# Nanobody substitutions against a wheat repeat protein

The target is a pentacotripeptide-repeat region from a PRORP domain-containing protein of wheat (Triticum aestivum). The site is a helical surface mixing aromatic, aliphatic and charged side chains.

Target sequence: MMEHNGLTPDEQSYTVLTGALCKAGRREEAYSFLVRKGVPLTKIQYTTLIDGFSKAGNSDIAAALIESMVSEGCTPDKYTYSVLLHALCKQKKLREAFPILDQMTQRGIKCTTVAYTTLMNEMLREGKEDRAKRMFDEMVS

Starting nanobody (VHH), 113 residues: QVQLQESGGGLVQAGGSLRLSCAASGNPRLLFLMGWYRQAPGKEREFVAAIWTSGTTDYADSVKGRFTISRDNAKNTVYLQMNSLKPEDTAVYYCASGRGDYWGQGTQVTVSS

This is the structural model for those sequences.
């Protein structure tokens, strides 16, 4: 039974297709396809979509997809948030990262070490030393 | 959060037309994808059409060519123009945001032969 792997055969195929479409820049098509299937999206599918929209500069859609995860009872984890945070830092959108960090804190989710390091470096470049120190303290605690 | 209010349902003869409206309020970030679903008596709710803020649309095969979804982003309102209506289109039509994270109350469409 494919279900004992935590995914059905259709879910595994949908995940592969979602990744391929996102890699091809067809993110809206990937999401619409999953919506038409009418089954709950998996955490992997959500994270793949969030990564795709984040890299394309659609951070508002990526953030809304995280909210959709929560409303469906699918719990975002540190990897879910890290793809969005990494993209925001790369795009020099540090101001948009702060609400995401606040949301993570409210949900008890710590960033990945890589995400913390990336954010700390960007905060130091912008002269936000107090915030960078708080992030360091959070990372090592 | 989001509140959705459908309107425009009613009774119409086969071959006729109706235009449904869905006014959305609340967090506009959650309105990036909006759509219509329908549920006939004794049947499961089914997808009808969806539209992105970008204007990209998607339709169920059963309504392609007859139904047109559109949106006015300034008014946060989504429309479903239903032409060439058939008795099998009889259902309660629901407006939804995203994957159905938020739903309206539904509006009845009845197509008589």
């Amino acid at each position: 039974m494919m279900e004992h792997n935590g995914l059905t055969p259709d879910e595994q195929s949908y995940t592969v297709l979602t990744g391929a479409l996102c890699k091809a820049g067809r993110r809206e098509e990937a999401y619409s396809f999953l919506v038409r299937k009418g089954v709950p999206l998996t955490k992997i599918q959500y994270t793949t979509l969030i990564d795709g929209f984040s890299k394309a500069g659609n951070s508002d859609i990526a953030a809304a997809l995280i909210e959709s995860m929560v409303s469906e009872g699918c719990t975002p984890d540190k990897y879910t948030y890290s793809v969005l945070l990494h993209a925001l830092c790369k795009q020099k959108k540090l101001r948009e990262a702060f609400p995401i960090l606040d949301q993570m804190t409210q949900r008890g989710i710590k960033c990945t070490t890589v995400a913390y390091t990336t954010l700390m470096n960007e905060m130091l470049r912008e002269g936000k030393e107090d915030r960078a120190k708080r992030m360091f303290d959070e990372m090592v605690s | 959060q989001v509140q959705l209010q459908e309107s425009g349902g009613g009774l119409v003869q086969a071959g006729g037309s109706l235009r449904l409206s869905c006014a959305a309020s609340g967090n506009p970030r959650l309105l990036f994808l909006m759509g219509w679903y329908r549920q006939a008596p004794g049947k499961e709710r089914e997808f009808v059409a969806a539209i992105w803020t970008s204007g990209t649309t998607d339709y169920a095969d059963s309504v392609k060519g007859r139904f047109t979804i559109s949106r006015d982003n300034a008014k946060n309102t989504v429309y479903l123009q239903m032409n060439s209506l058939k008795p099998e289109d009889t259902a309660v039509y629901y407006c939804a945001s995203g994957r159905g994270d938020y739903w309206g109350q539904g509006t009845q469409v009845t197509v008589s032969s």

Numbering runs sequentially along each chain, without an antibody scheme. Nothing here was measured: all structures and binding effects are computational predictions. Each trial was built on, and compared with, the best design so far, called the working design.

## Trial 1: N to D at position 27

Binder N27, in CDR1, only grazed target E67. Introducing D left the predicted affinity about unchanged, and N stayed. The aspartate made no lasting contact, suggesting that this position lay at the margin of the interface.

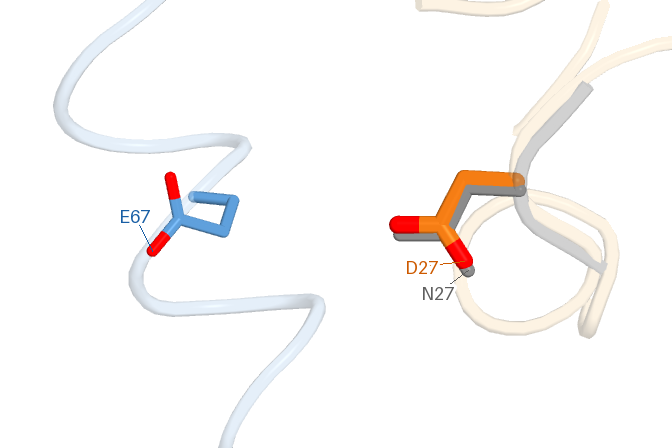
N to D at position 27 beside target E67, with the old side chain gray, the new one orange and target residues blue. Throughout, dashed lines are the polar contacts of just the one model drawn; the text follows the consensus of the predictions, so the two can differ.

## Trial 2: Y to L at position 59

Binder Y59, in CDR2, had a backbone hydrogen bond with target R36. With L, the modelled complex was about as stable as before, and Y was retained. Leucine had no persistent contact, so that bond probably contributed little.

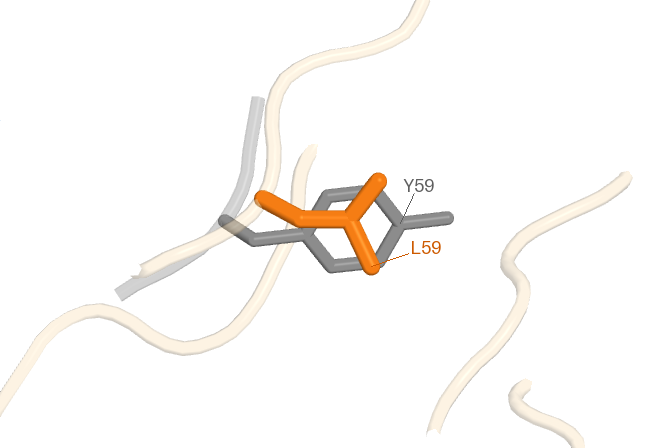
Y to L at position 59, with no target residue near enough to draw.

## Trial 3: F to L at position 32

Binder F32, in CDR1, nestled against target Y31, I61, A64 and L65. The interface after substitution was predicted to be far less stable, and L was rejected. The binder could no longer be placed reliably. Leucine is hydrophobic too, but probably could not fill this patch as a broad, flat ring did.

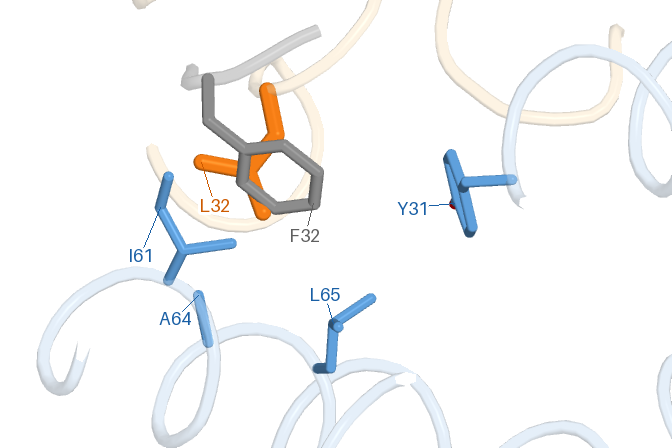
F to L at position 32, with target Y31, I61, A64 and L65.

## Trial 4: R to K at position 99

Binder R99, in CDR3, lay against target Y31, V35 and L41, hydrogen-bonded to the V39 backbone and formed a salt bridge with E72. Introducing K increased the predicted affinity, and it entered the working design.

Lysine kept the salt bridge, rested against V35 and E72, and made a backbone hydrogen bond with Y31. Its slimmer tip may have fitted better while preserving the charge pairing.

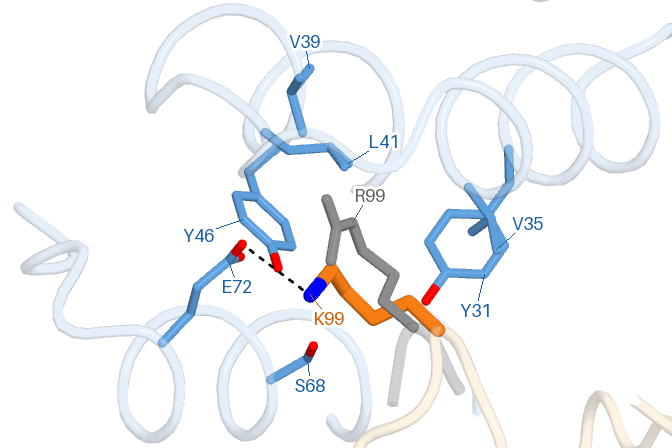
R to K at position 99, with target residues including Y31, V35 and E72.

## Trial 5: L to I at position 33, T to S at 56, Y to R at 59

Binder L33, in CDR1, touched target Y31. In CDR2, T56 hydrogen-bonded to target E28, while Y59 by now only brushed R36. With all three substitutions, the complex was computed to be much less stable, and none was kept.

I33 and S56 preserved their predecessors' contacts, and R59 found no steady partner. Binder W52 gained contact with target I61 but lost its hydrogen bond to S32, and binder D58 stopped leaning on R36. CDR2 may have shifted, though no single substitution could be blamed.

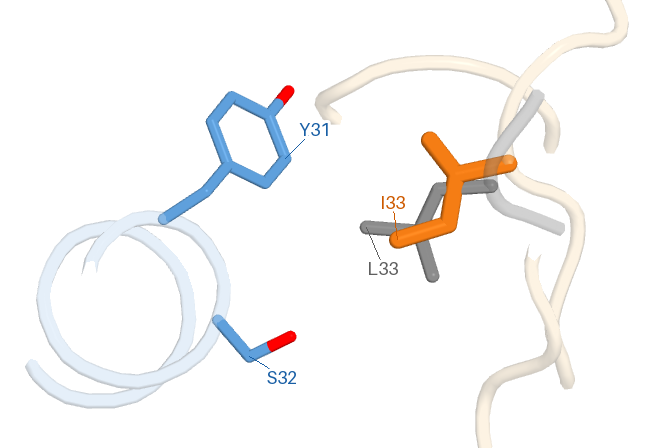
L to I at position 33, with target Y31 and S32.

## Trial 6: L to E at position 30

Binder L30, in CDR1, rested on target A64. The modelled interface with E was less stable, so L stayed. Glutamate gave up that nonpolar contact and sat near target E67, where the like charges probably repelled.

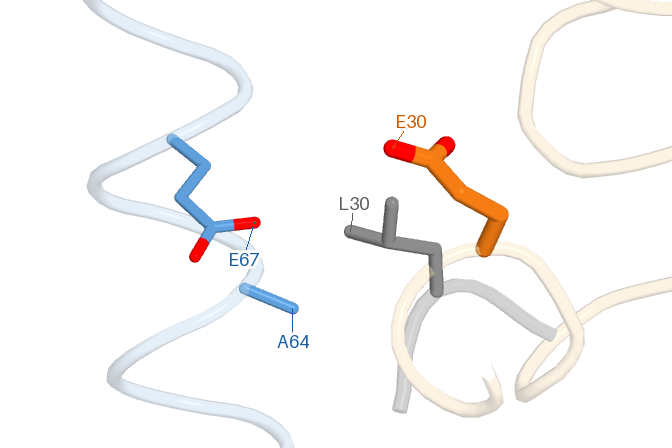
L to E at position 30, with target A64 and E67.

## Trial 7: S to K at position 54

Binder S54, in CDR2, hydrogen-bonded to target E28. Introducing K decreased the predicted affinity, and it was discarded. Lysine formed a salt bridge with E28, but binder T56 lost its hydrogen bond there. Two short hydroxyl side chains may have held this carboxylate better than a long, flexible cation could.

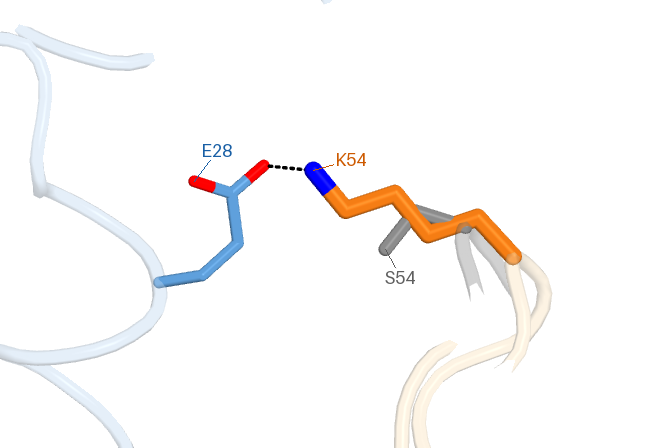
S to K at position 54, with target E28.

## Trial 8: R to Q at position 29

Binder R29, in CDR1, lay across target D60 and A64. With Q, the complex was expected to be less stable, so R remained. Glutamine scarcely reached either residue. Being shorter and neutral, it presumably suited this acidic edge less well.

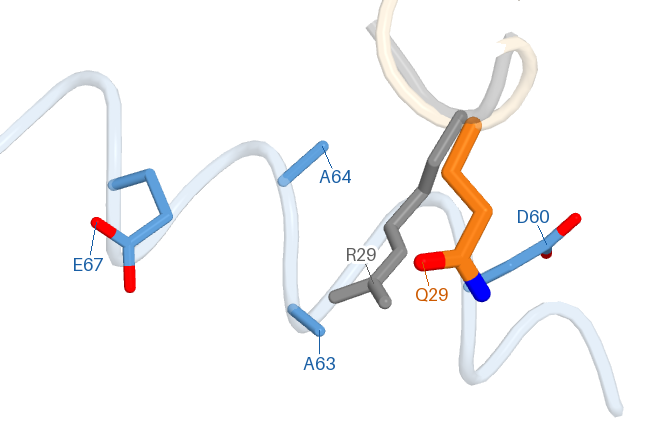
R to Q at position 29, with target D60, A63, A64 and E67.

## Trial 9: D to N at position 58

Binder D58, in CDR2, pressed against target R36 and formed a salt bridge with it. The interface with N was predicted to be about as stable, and D stayed. Asparagine settled against target S32, while binder K99 and D101 picked up contacts elsewhere. The salt bridge appeared dispensable, or its loss was offset.

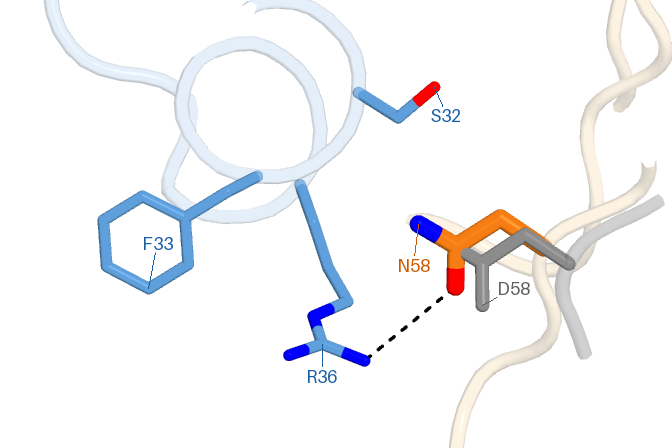
D to N at position 58, with target S32, F33 and R36.

## Trial 10: L to F at position 33

Binder L33 touched only target Y31. Introducing F left the computed affinity essentially unchanged, and it was not adopted. The ring reached S32 and V35 as well as Y31, so broader contact alone did not seem sufficient.

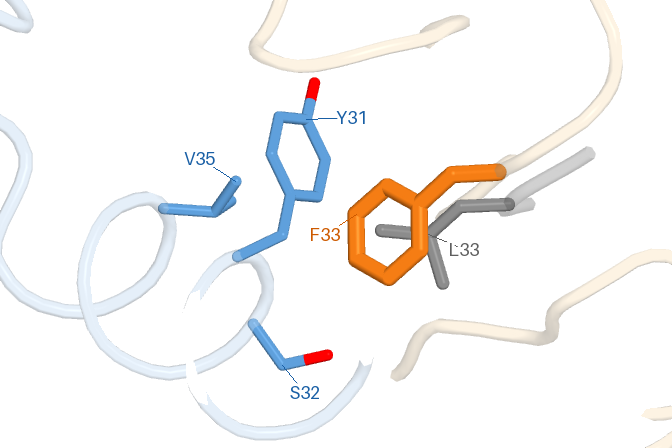
L to F at position 33, with target Y31, S32 and V35.

## Trial 11: F to V at position 32

Binder F32 sat against target Y31, I61 and A64. With V, the modelled complex was far less stable, and F was retained. As with leucine, no reliable binding arrangement emerged, again suggesting that a smaller aliphatic group could not replace the ring.

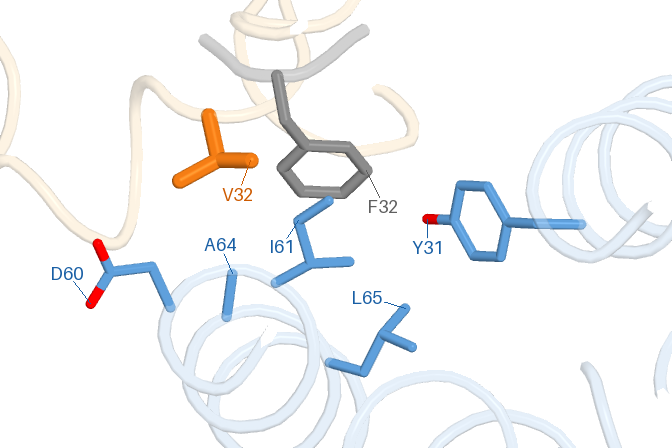
F to V at position 32, with target Y31, D60, I61, A64 and L65.

## Trial 12: L to Y at position 33

Binder L33 still had target Y31 as its sole partner. The interface with Y was predicted to be more stable, and Y33 joined K99 in the working design.

Tyrosine lay against Y31 and V35, and binder Y59, K99 and D101 gained contacts. Phenylalanine had made similar contacts without benefit, so these did not explain the difference. The hydroxyl may have suited the partly polar surroundings, although it showed no hydrogen bond to the target here.

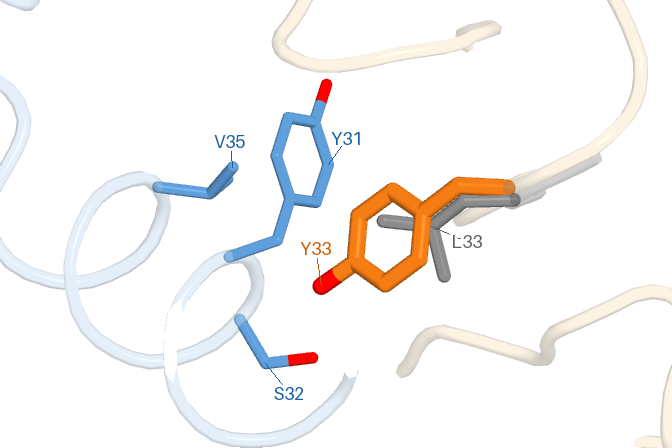
L to Y at position 33, with target Y31, S32 and V35.

## Trial 13: L to F at position 30, W to F at 52, D to E at 101

Binder L30 touched target A64 and E67. W52, in CDR2, lay against target E28, Y31 and F53 and hydrogen-bonded to S32. D101, in CDR3, hydrogen-bonded to target S68 and S71. Introducing the three substitutions increased the predicted affinity, and all were carried forward.

F30 rested on A64, F52 contacted E28, Y31 and S32, and E101 bonded to S68. Binder Y33 gained a hydrogen bond to S32, and binder R29 switched its salt bridge from target D60 to E67. The loops may have seated better, but the credit belonged to the set.

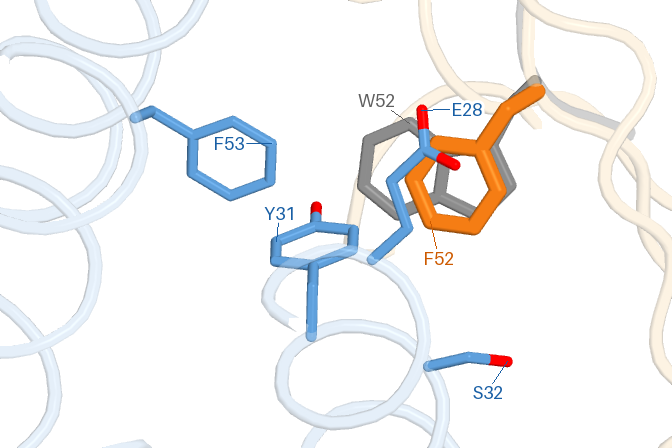
W to F at position 52, with target E28, Y31, S32 and F53.

## Trial 14: R to Y at position 29, Y to L at 59, E to Y at 101

Binder R29 paired with target E67, Y59 had its backbone bond with R36, and E101 bonded to S68. With these substitutions, the complex was computed to be less stable, and all were dropped.

Y29 spread over target A63, A64 and E67 without a salt bridge, and L59 only skimmed R36. Y101 hydrogen-bonded to target Y46, E72 and the S68 backbone. Meanwhile binder F30 lost A64, and K99 lost its bond with Y31. Those losses may have outweighed the gains, but individual effects could not be separated.

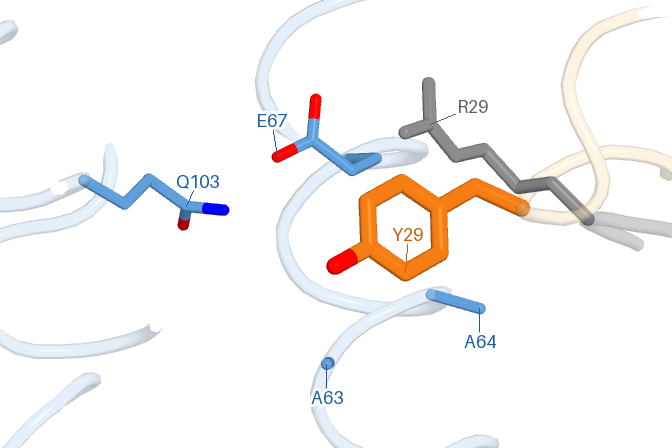
R to Y at position 29, with target A63, A64, E67 and Q103.

## Trial 15: F to P at position 30

Binder F30 lay on target A64. The modelled interface with P was less stable, so F stayed. Proline held no lasting contact, and binder R29 no longer rested against E67. Its short reach and constrained backbone may both have disturbed CDR1.

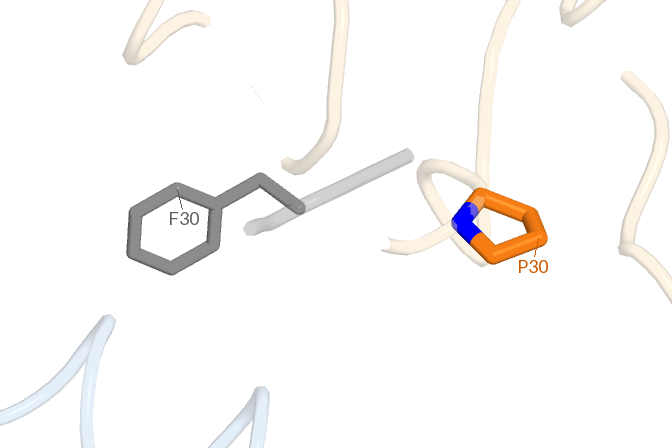
F to P at position 30, with the old binder overlaid on the new pose and no target residue near enough to draw.

## The final design and what the target wants

The best design came from trial 13, carrying F30, Y33, F52, K99 and E101. Its predicted binding was far better than the starting nanobody's, with moderate confidence in the interface.

Final sequence: QVQLQESGGGLVQAGGSLRLSCAASGNPRFLFYMGWYRQAPGKEREFVAAIFTSGTTDYADSVKGRFTISRDNAKNTVYLQMNSLKPEDTAVYYCASGKGEYWGQGTQVTVSS

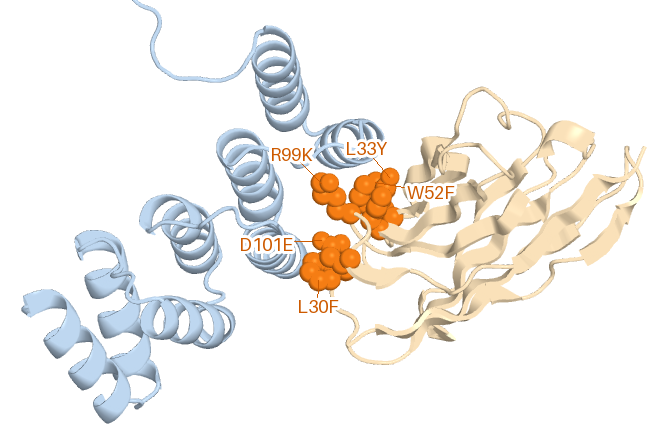
The final complex, with the target pale blue, the binder pale orange and side chains differing from the start as orange spheres.

The predictions most strongly favored keeping the ring of binder F32 against target Y31 and I61. Around it, they favored tyrosine at 33 and a sizeable hydrophobic residue at 30, over target A64. Binder F52 and E101 were supported only as part of a combination.

For the target's acidic residues, they favored binder R29 near E67, K99 at E72, and the small hydroxyl pair S54 and T56 at E28. Binder positions 27, 58 and 59 tolerated the single substitutions tried.

They argued against smaller aliphatic residues at 32, glutamate or proline at 30, glutamine at 29 and lysine at 54. An extra contact or salt bridge did not by itself ensure stronger predicted binding.